The target is the DUF7716 domain-containing protein from Shewanella, and this sequence may be one domain of it: MHKSQPNCCKNNHETSTRPNMRDLSDAEIDAFEDGLGRSDYGYLLNTDQIEDVIANLKQQKAQPSEQELLEAIIFYYERDAFIDI
The binder is a minibinder of 65 residues, and it starts as: PPPIYYFNLEGSDADIRIFANSKEGKIYLIIKKDDEVEIYEFDESDLKLAIRAAIYLLEGKEIKQ

The site on the target combines a short strand, G42 to N46, with helices that offer greasy residues (I29, F32, L36, I50, L69, L70, I73) and charged ones (D26, E33, K58, E66). The loop residues D40 and Y41 sit beside the strand. The binder lays its strand 1 along the target's strand, places strands 2 and 3 near the target's F32 and I29, and rests its helix 1 on the target's I50, L70 and I73. Structures and outcomes alike are computed, by scoring modelled interfaces, and none is measured. Each design below changes several residues of the incumbent, the best design so far, and replaces it only if it ranks better.

The first design makes three changes: F to W at position 19, D to Y at position 46 and A to I at position 54. Modeling suggests that, upon these changes, the binder gains a large amount of affinity for the target. In strand 1, F19 lies against the target's L36 and Y43. W19 keeps both, reaches E33, Y41 and G42 as well, and hydrogen-bonds to E33. On the helix, A54 just grazes the target's I50, while I54 packs against it. Y46, like D46, has no steady contact. A likely reason for the gain is that tryptophan is a larger aromatic than phenylalanine and can also hydrogen-bond, but the pose shifts too, and the three changes are not separated. All three carry forward in the new incumbent.

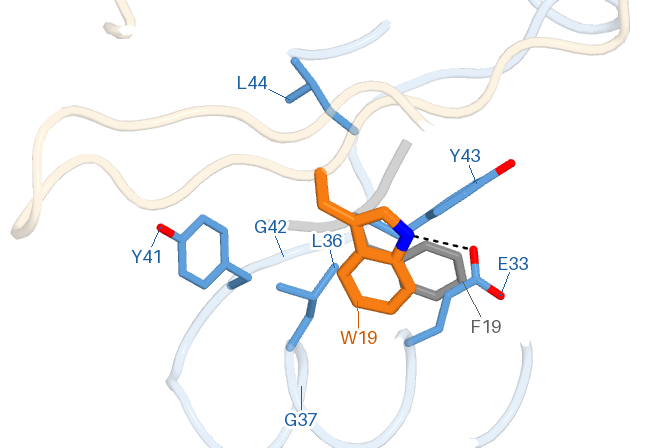
F to W at position 19, with the old side chain gray, the new one orange and the target's residues blue, among them E33, L36, Y41 and Y43. The close-ups each come from a single predicted structure, whose polar contacts are dashed; the text goes by what most predictions agree on, which may be fewer bonds.

Next come R to N at position 17, K to M at position 48 and L to M at position 58. The predicted status of this trio: affinity is much diminished versus the incumbent, which stays. In the incumbent, R17 on strand 1 forms a salt bridge with the target's E33, K48 lies on L70 and I74, and L58 nestles among T47, I50, E51 and I54. The model settles on no reliable placement for the new design, so its contacts cannot be read. One plausible factor is that asparagine is uncharged and cannot replace arginine's salt bridge to E33.

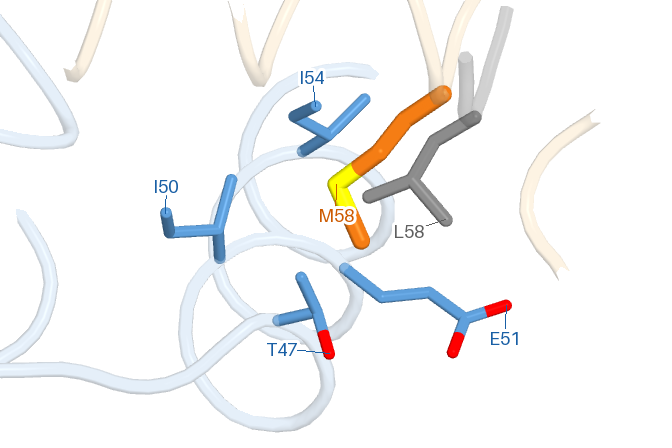
L to M at position 58, near the target's T47, I50, E51 and I54.

The following design has I to F at position 18, W to L at position 19 and D to Y at position 43. What this combination does, basically, is sharply reduce predicted binding, so the incumbent stays. F18 keeps the backbone pairing with the target's L44 and L45. L19 still touches L36 and Y43, but loses the hydrogen bond to E33 and the contacts with E33, Y41 and G42. Y43 of the binder only grazes the target's Q5. The loss may come partly from leucine having neither an aromatic ring nor a polar group to offer E33.

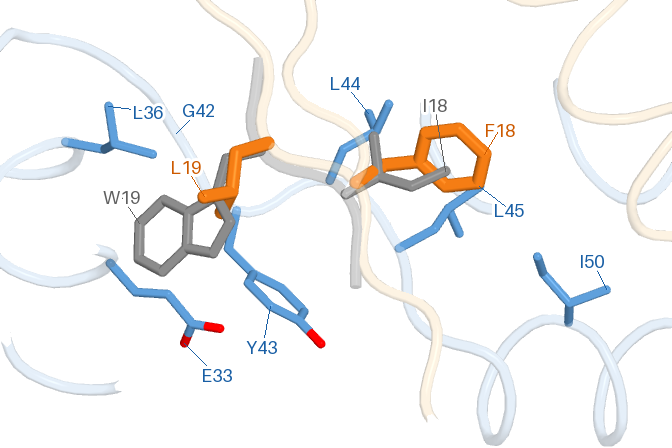
W to L at position 19 and I to F at position 18, beside the target's E33, L36, Y43, L44 and L45.

Now take I to V at position 18, W to Y at position 19 and K to S at position 48. Set against the incumbent, this variant is found to be inferior in predicted binding, and it is not adopted. Y19 keeps the hydrogen bond to the target's E33 and most of the packing, giving up only G42. V18 holds the same backbone pairing with L44 and L45. S48, on the helix, still meets L70 but no longer I74. Serine is shorter than lysine, which may cost some helix packing, though the design does not isolate that change.

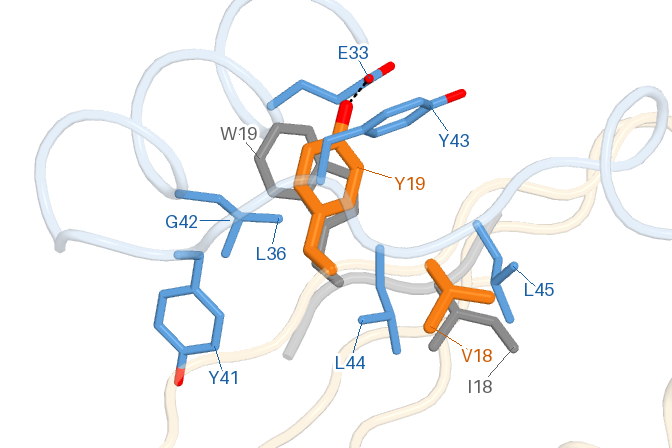
W to Y at position 19 and I to V at position 18, beside the target's E33, L36, Y41, Y43 and L44.

Another design changes P to E at position 2, I to L at position 16 and E to S at position 59. According to the prediction, it binds the target worse than the incumbent, which remains in place. Position 2 has no steady contact before or after. L16 keeps its backbone-to-backbone hydrogen bond with the target's T47 and packs on that residue, but a second hydrogen bond from the binder's backbone to T47 goes. At the helix's far end, E59 gives up its salt bridge with K58, and S59 merely grazes I54. The contacts do not show which change matters most.

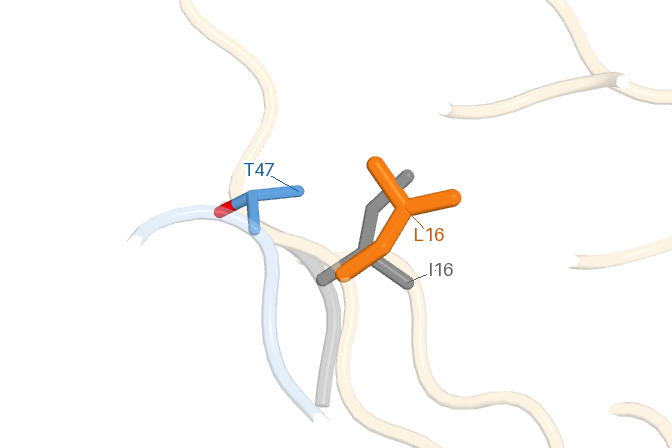
I to L at position 16, beside the target's T47.

Consider Y to F at position 28, I to F at position 51 and I to E at position 55. Our model suggests that together they strongly hinder recognition of the target, and the incumbent stands. There, Y28 on strand 2 packs against the target's F32, L36 and Y41, while I51 and I55 on the helix sit against L70 and I73, I51 also touching L45 and I55 also L69. The new design has no dependable placement, so nothing can be said of its contacts. A plausible contributor is E55, which would put a negative charge among greasy target residues.

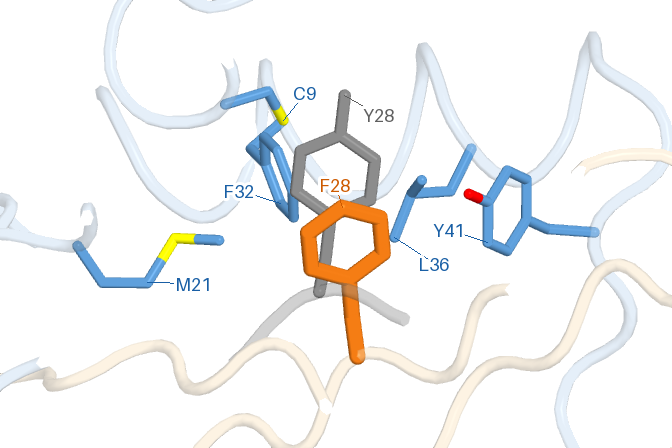
Y to F at position 28, beside the target's F32, L36 and Y41.

The next design carries F to M at position 7, Y to R at position 56 and K to L at position 64. Modeling suggests that, upon these changes, the binder gains affinity for the target, a plain improvement. Y56 has no steady contact, but R56 packs on the target's E66 and forms a salt bridge with it. Positions 7 and 64 touch nothing steadily before or after. The pairing of opposite charges at 56 is the likeliest source of the gain, though the changes come together. All three carry forward, and this design is the new incumbent.

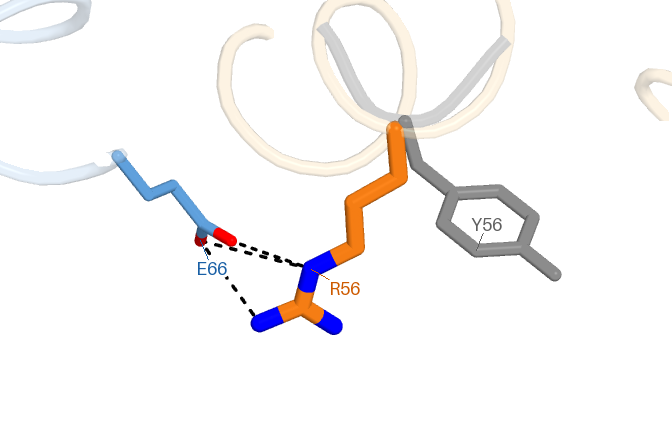
Y to R at position 56, beside the target's E66.

Y to F at position 5, K to R at position 26 and Y to Q at position 46 follow. Their predicted status: affinity is diminished versus the incumbent, which keeps its place. K26, on strand 2, packs on the target's Y41, and so does R26. Positions 5 and 46 have no steady contact in either version. Elsewhere, N21 loses its hydrogen bond to the backbone of D40. These small differences do not explain the drop.

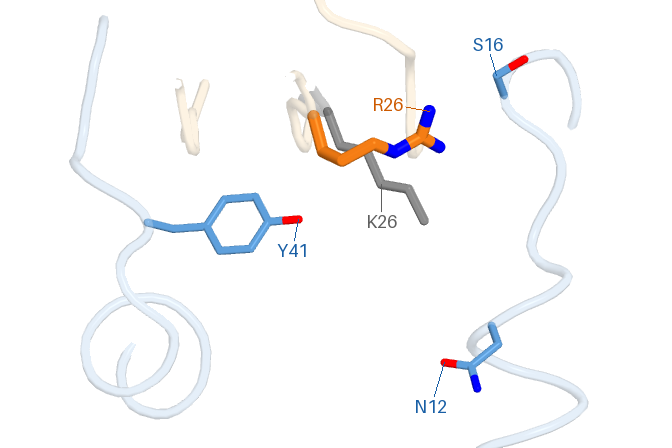
K to R at position 26, beside the target's Y41.

Another design has Y to L at position 40, E to G at position 41 and E to D at position 59. What this set does, basically, is leave predicted binding about as it was, so the incumbent is kept. Y40 and E41 sit on strand 3 and only graze the target's loop, at R18, P19 and T15, and L40 and G41 have no steady contact. D59 loses the salt bridge with K58. These contacts are probably peripheral, since giving them up together costs little here.

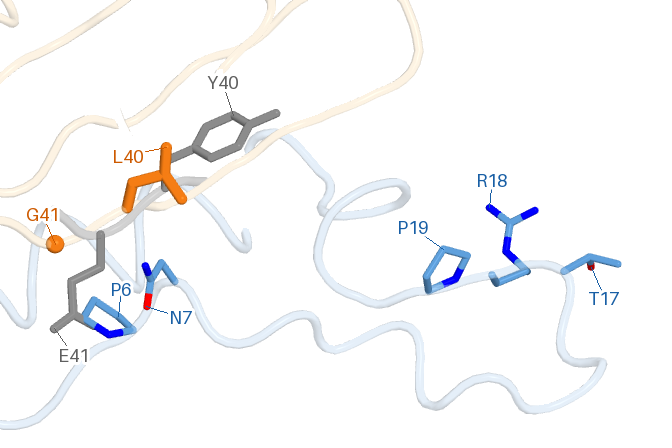
Y to L at position 40 and E to G at position 41, near the target's T17, R18 and P19.

Then come P to G at position 3, N to D at position 21 and R to P at position 52. Set against the incumbent, the variant is found to be far inferior in predicted binding, and it is dropped. In the incumbent, N21's side chain hydrogen-bonds to the backbone of the target's S39 and D40, and R52 on the helix forms a salt bridge with E66 and a hydrogen bond to Q67. The model gives no trustworthy placement for the variant. Proline tends to disrupt helices, so P52 is a reasonable suspect.

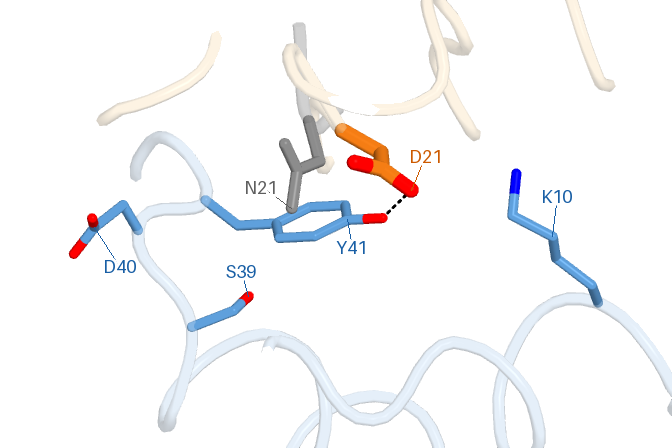
N to D at position 21, beside the target's S39, D40 and Y41.

The next trio is I to V at position 18, K to R at position 32 and I to Y at position 39. According to the prediction, this variant binds the target far worse than the incumbent, which stays. V18 keeps its backbone pairing. R32 still packs on the target's I29 but loses the salt bridge with D26, even though arginine is also positively charged. Y39 touches F32, as I39 does, and adds L24. The whole pose shifts, and W19 loses its hydrogen bond to E33. That shift may matter more than any single swap, but the contacts cannot say what causes it.

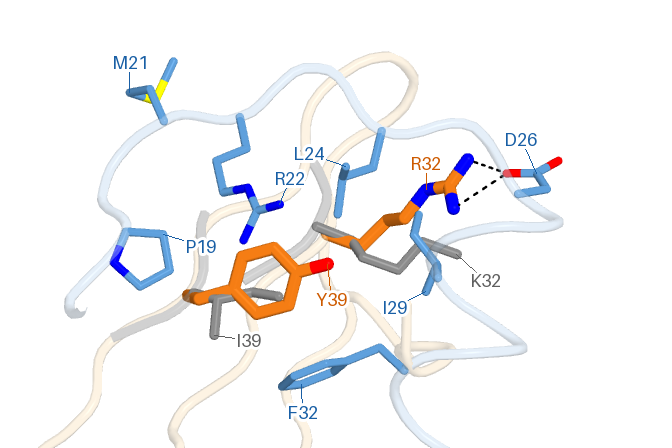
I to Y at position 39 and K to R at position 32, beside the target's L24, D26, I29 and F32.

Take D to H at position 35, E to Q at position 41 and E to I at position 59. Our model suggests that they leave recognition of the target about the same, and the incumbent is retained. H35 grazes the target's R22 and D23, Q41 packs on C9, and I59 swaps the salt bridge with K58 for a glancing touch on L69. As these are edge contacts, the salt bridge at 59 again seems dispensable.

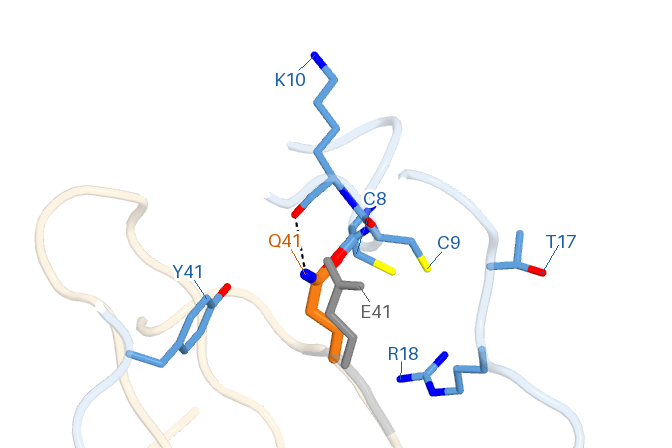
E to Q at position 41, near the target's C9, T17 and R18.

Here the changes are W to Y at position 19, E to K at position 24 and F to A at position 42. Modeling suggests that, upon them, the binder roughly retains its affinity for the target, and the incumbent is kept. Y19 preserves the hydrogen bond to the target's E33 and the packing on L36, Y41, G42 and Y43. K24 packs on Y41, which E24 only grazes, and position 42 has no steady contact either way. Tyrosine probably serves here because it too is aromatic and can hydrogen-bond.

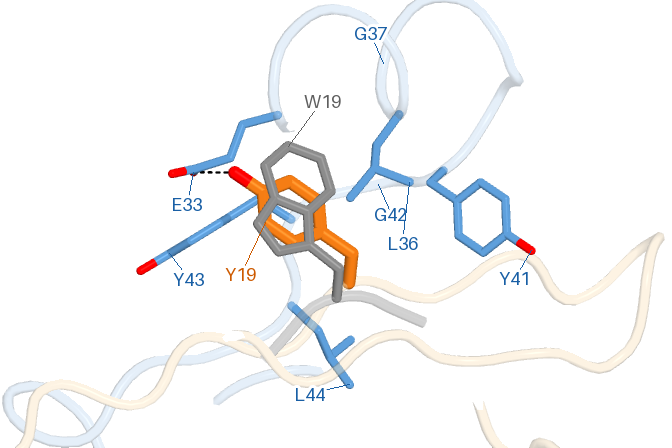
W to Y at position 19, beside the target's E33, L36, Y41, G42 and Y43.

K to R at position 26, I to F at position 39 and Y to M at position 40 are next. Their predicted status: affinity is about the same as the incumbent's, which holds its place. R26 still packs on the target's Y41. F39 keeps F32 and adds M21 and L24, while M40 drops the light touches on R18 and P19. Phenylalanine is greasy like isoleucine, which may be why this pocket accepts it.

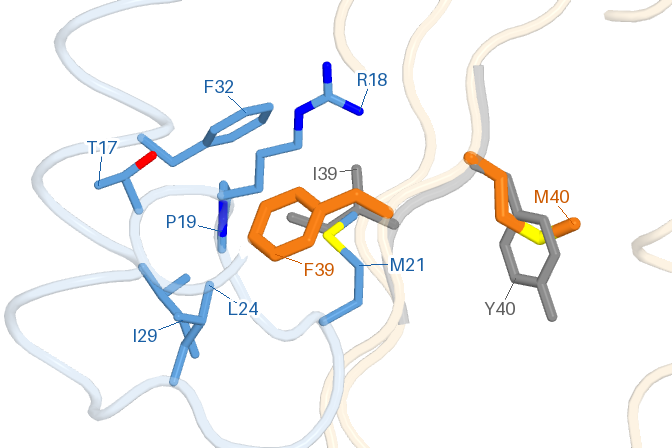
I to F at position 39 and Y to M at position 40, near the target's P19, M21, L24 and F32.

Another design joins N to E at position 21, E to I at position 41 and K to E at position 48. What this set does, basically, is greatly reduce predicted binding, and the incumbent remains. E21 loses the hydrogen bonds to the backbone of the target's S39 and D40 and brings a negative charge close to D40, which is also negative. I41 has no steady contact, and E48 still packs on L70 and I74. Repulsion between E21 and D40 is a likely contributor.

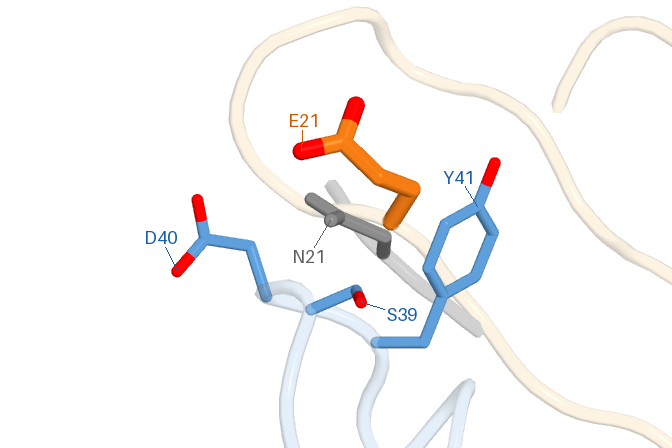
N to E at position 21, beside the target's S39, D40 and Y41.

This design combines W to I at position 19, I to L at position 54 and E to W at position 59. Set against the incumbent, it is found to be far inferior in predicted binding, and it is rejected. The incumbent's W19 spans the target's E33, L36, Y41, G42 and Y43, I54 packs on I50, and E59 pairs with K58. The new placement is too uncertain to interpret. Like leucine, isoleucine cannot supply an aromatic ring or a side-chain hydrogen bond to E33, which may be part of the trouble.

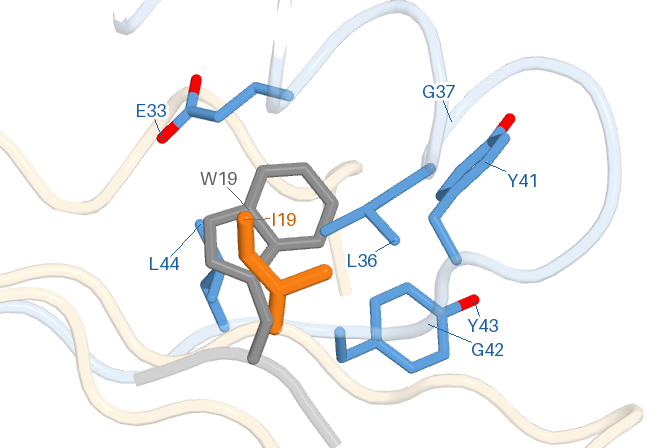
W to I at position 19, beside the target's E33, L36, Y41, G42 and Y43.

The overall best is therefore the design with W19, Y46 and I54 from the first set of changes and M7, R56 and L64 from the later one. It is predicted to bind far better than the start, and its modelled interface is confident: PPPIYYMNLEGSDADIRIWANSKEGKIYLIIKKDDEVEIYEFDESYLKLAIRAIIRLLEGKEILQ

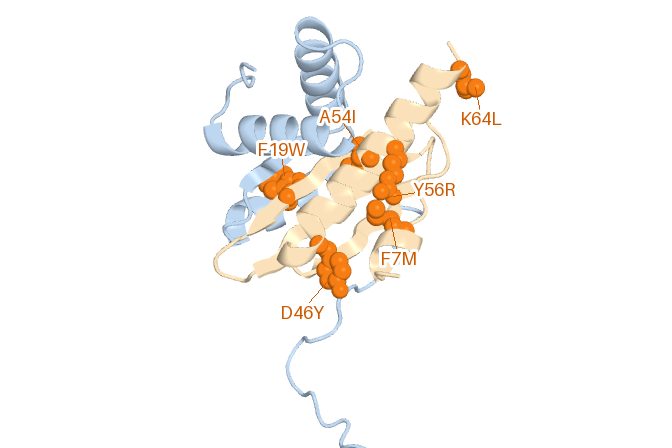
The whole complex, with the target pale blue, the binder pale orange and the side chains that differ from the start shown as orange spheres.

For this target, the predictions favor a binder whose strand 1 pairs with the target's strand and carries an aromatic, hydrogen-bonding residue at position 19. Tryptophan is the best seen, tyrosine is tolerated in one combination, and leucine and isoleucine appear only in designs that fall far behind. Position 17 suits a positive charge facing E33, and position 21 an uncharged polar side chain that can hydrogen-bond to the backbone near D40. Acidic residues at 21 are best avoided, though both were tried alongside other risky changes. Isoleucine is the safe choice at 18, as valine and phenylalanine occur only in losing sets.

On strands 2 and 3, Y28 and I39 meet the greasy patch around F32, and 39 also accepts phenylalanine. On the helix, the predictions favor greasy side chains at 51, 54, 55 and 58, facing I50, L69, L70 and I73, and positive ones at 52 and 56, facing E66. A charge at 55 or a proline at 52 looks unwise, though neither was tested alone. Positions 40, 41, 42 and 59 look more forgiving, so they are better places to explore than the core.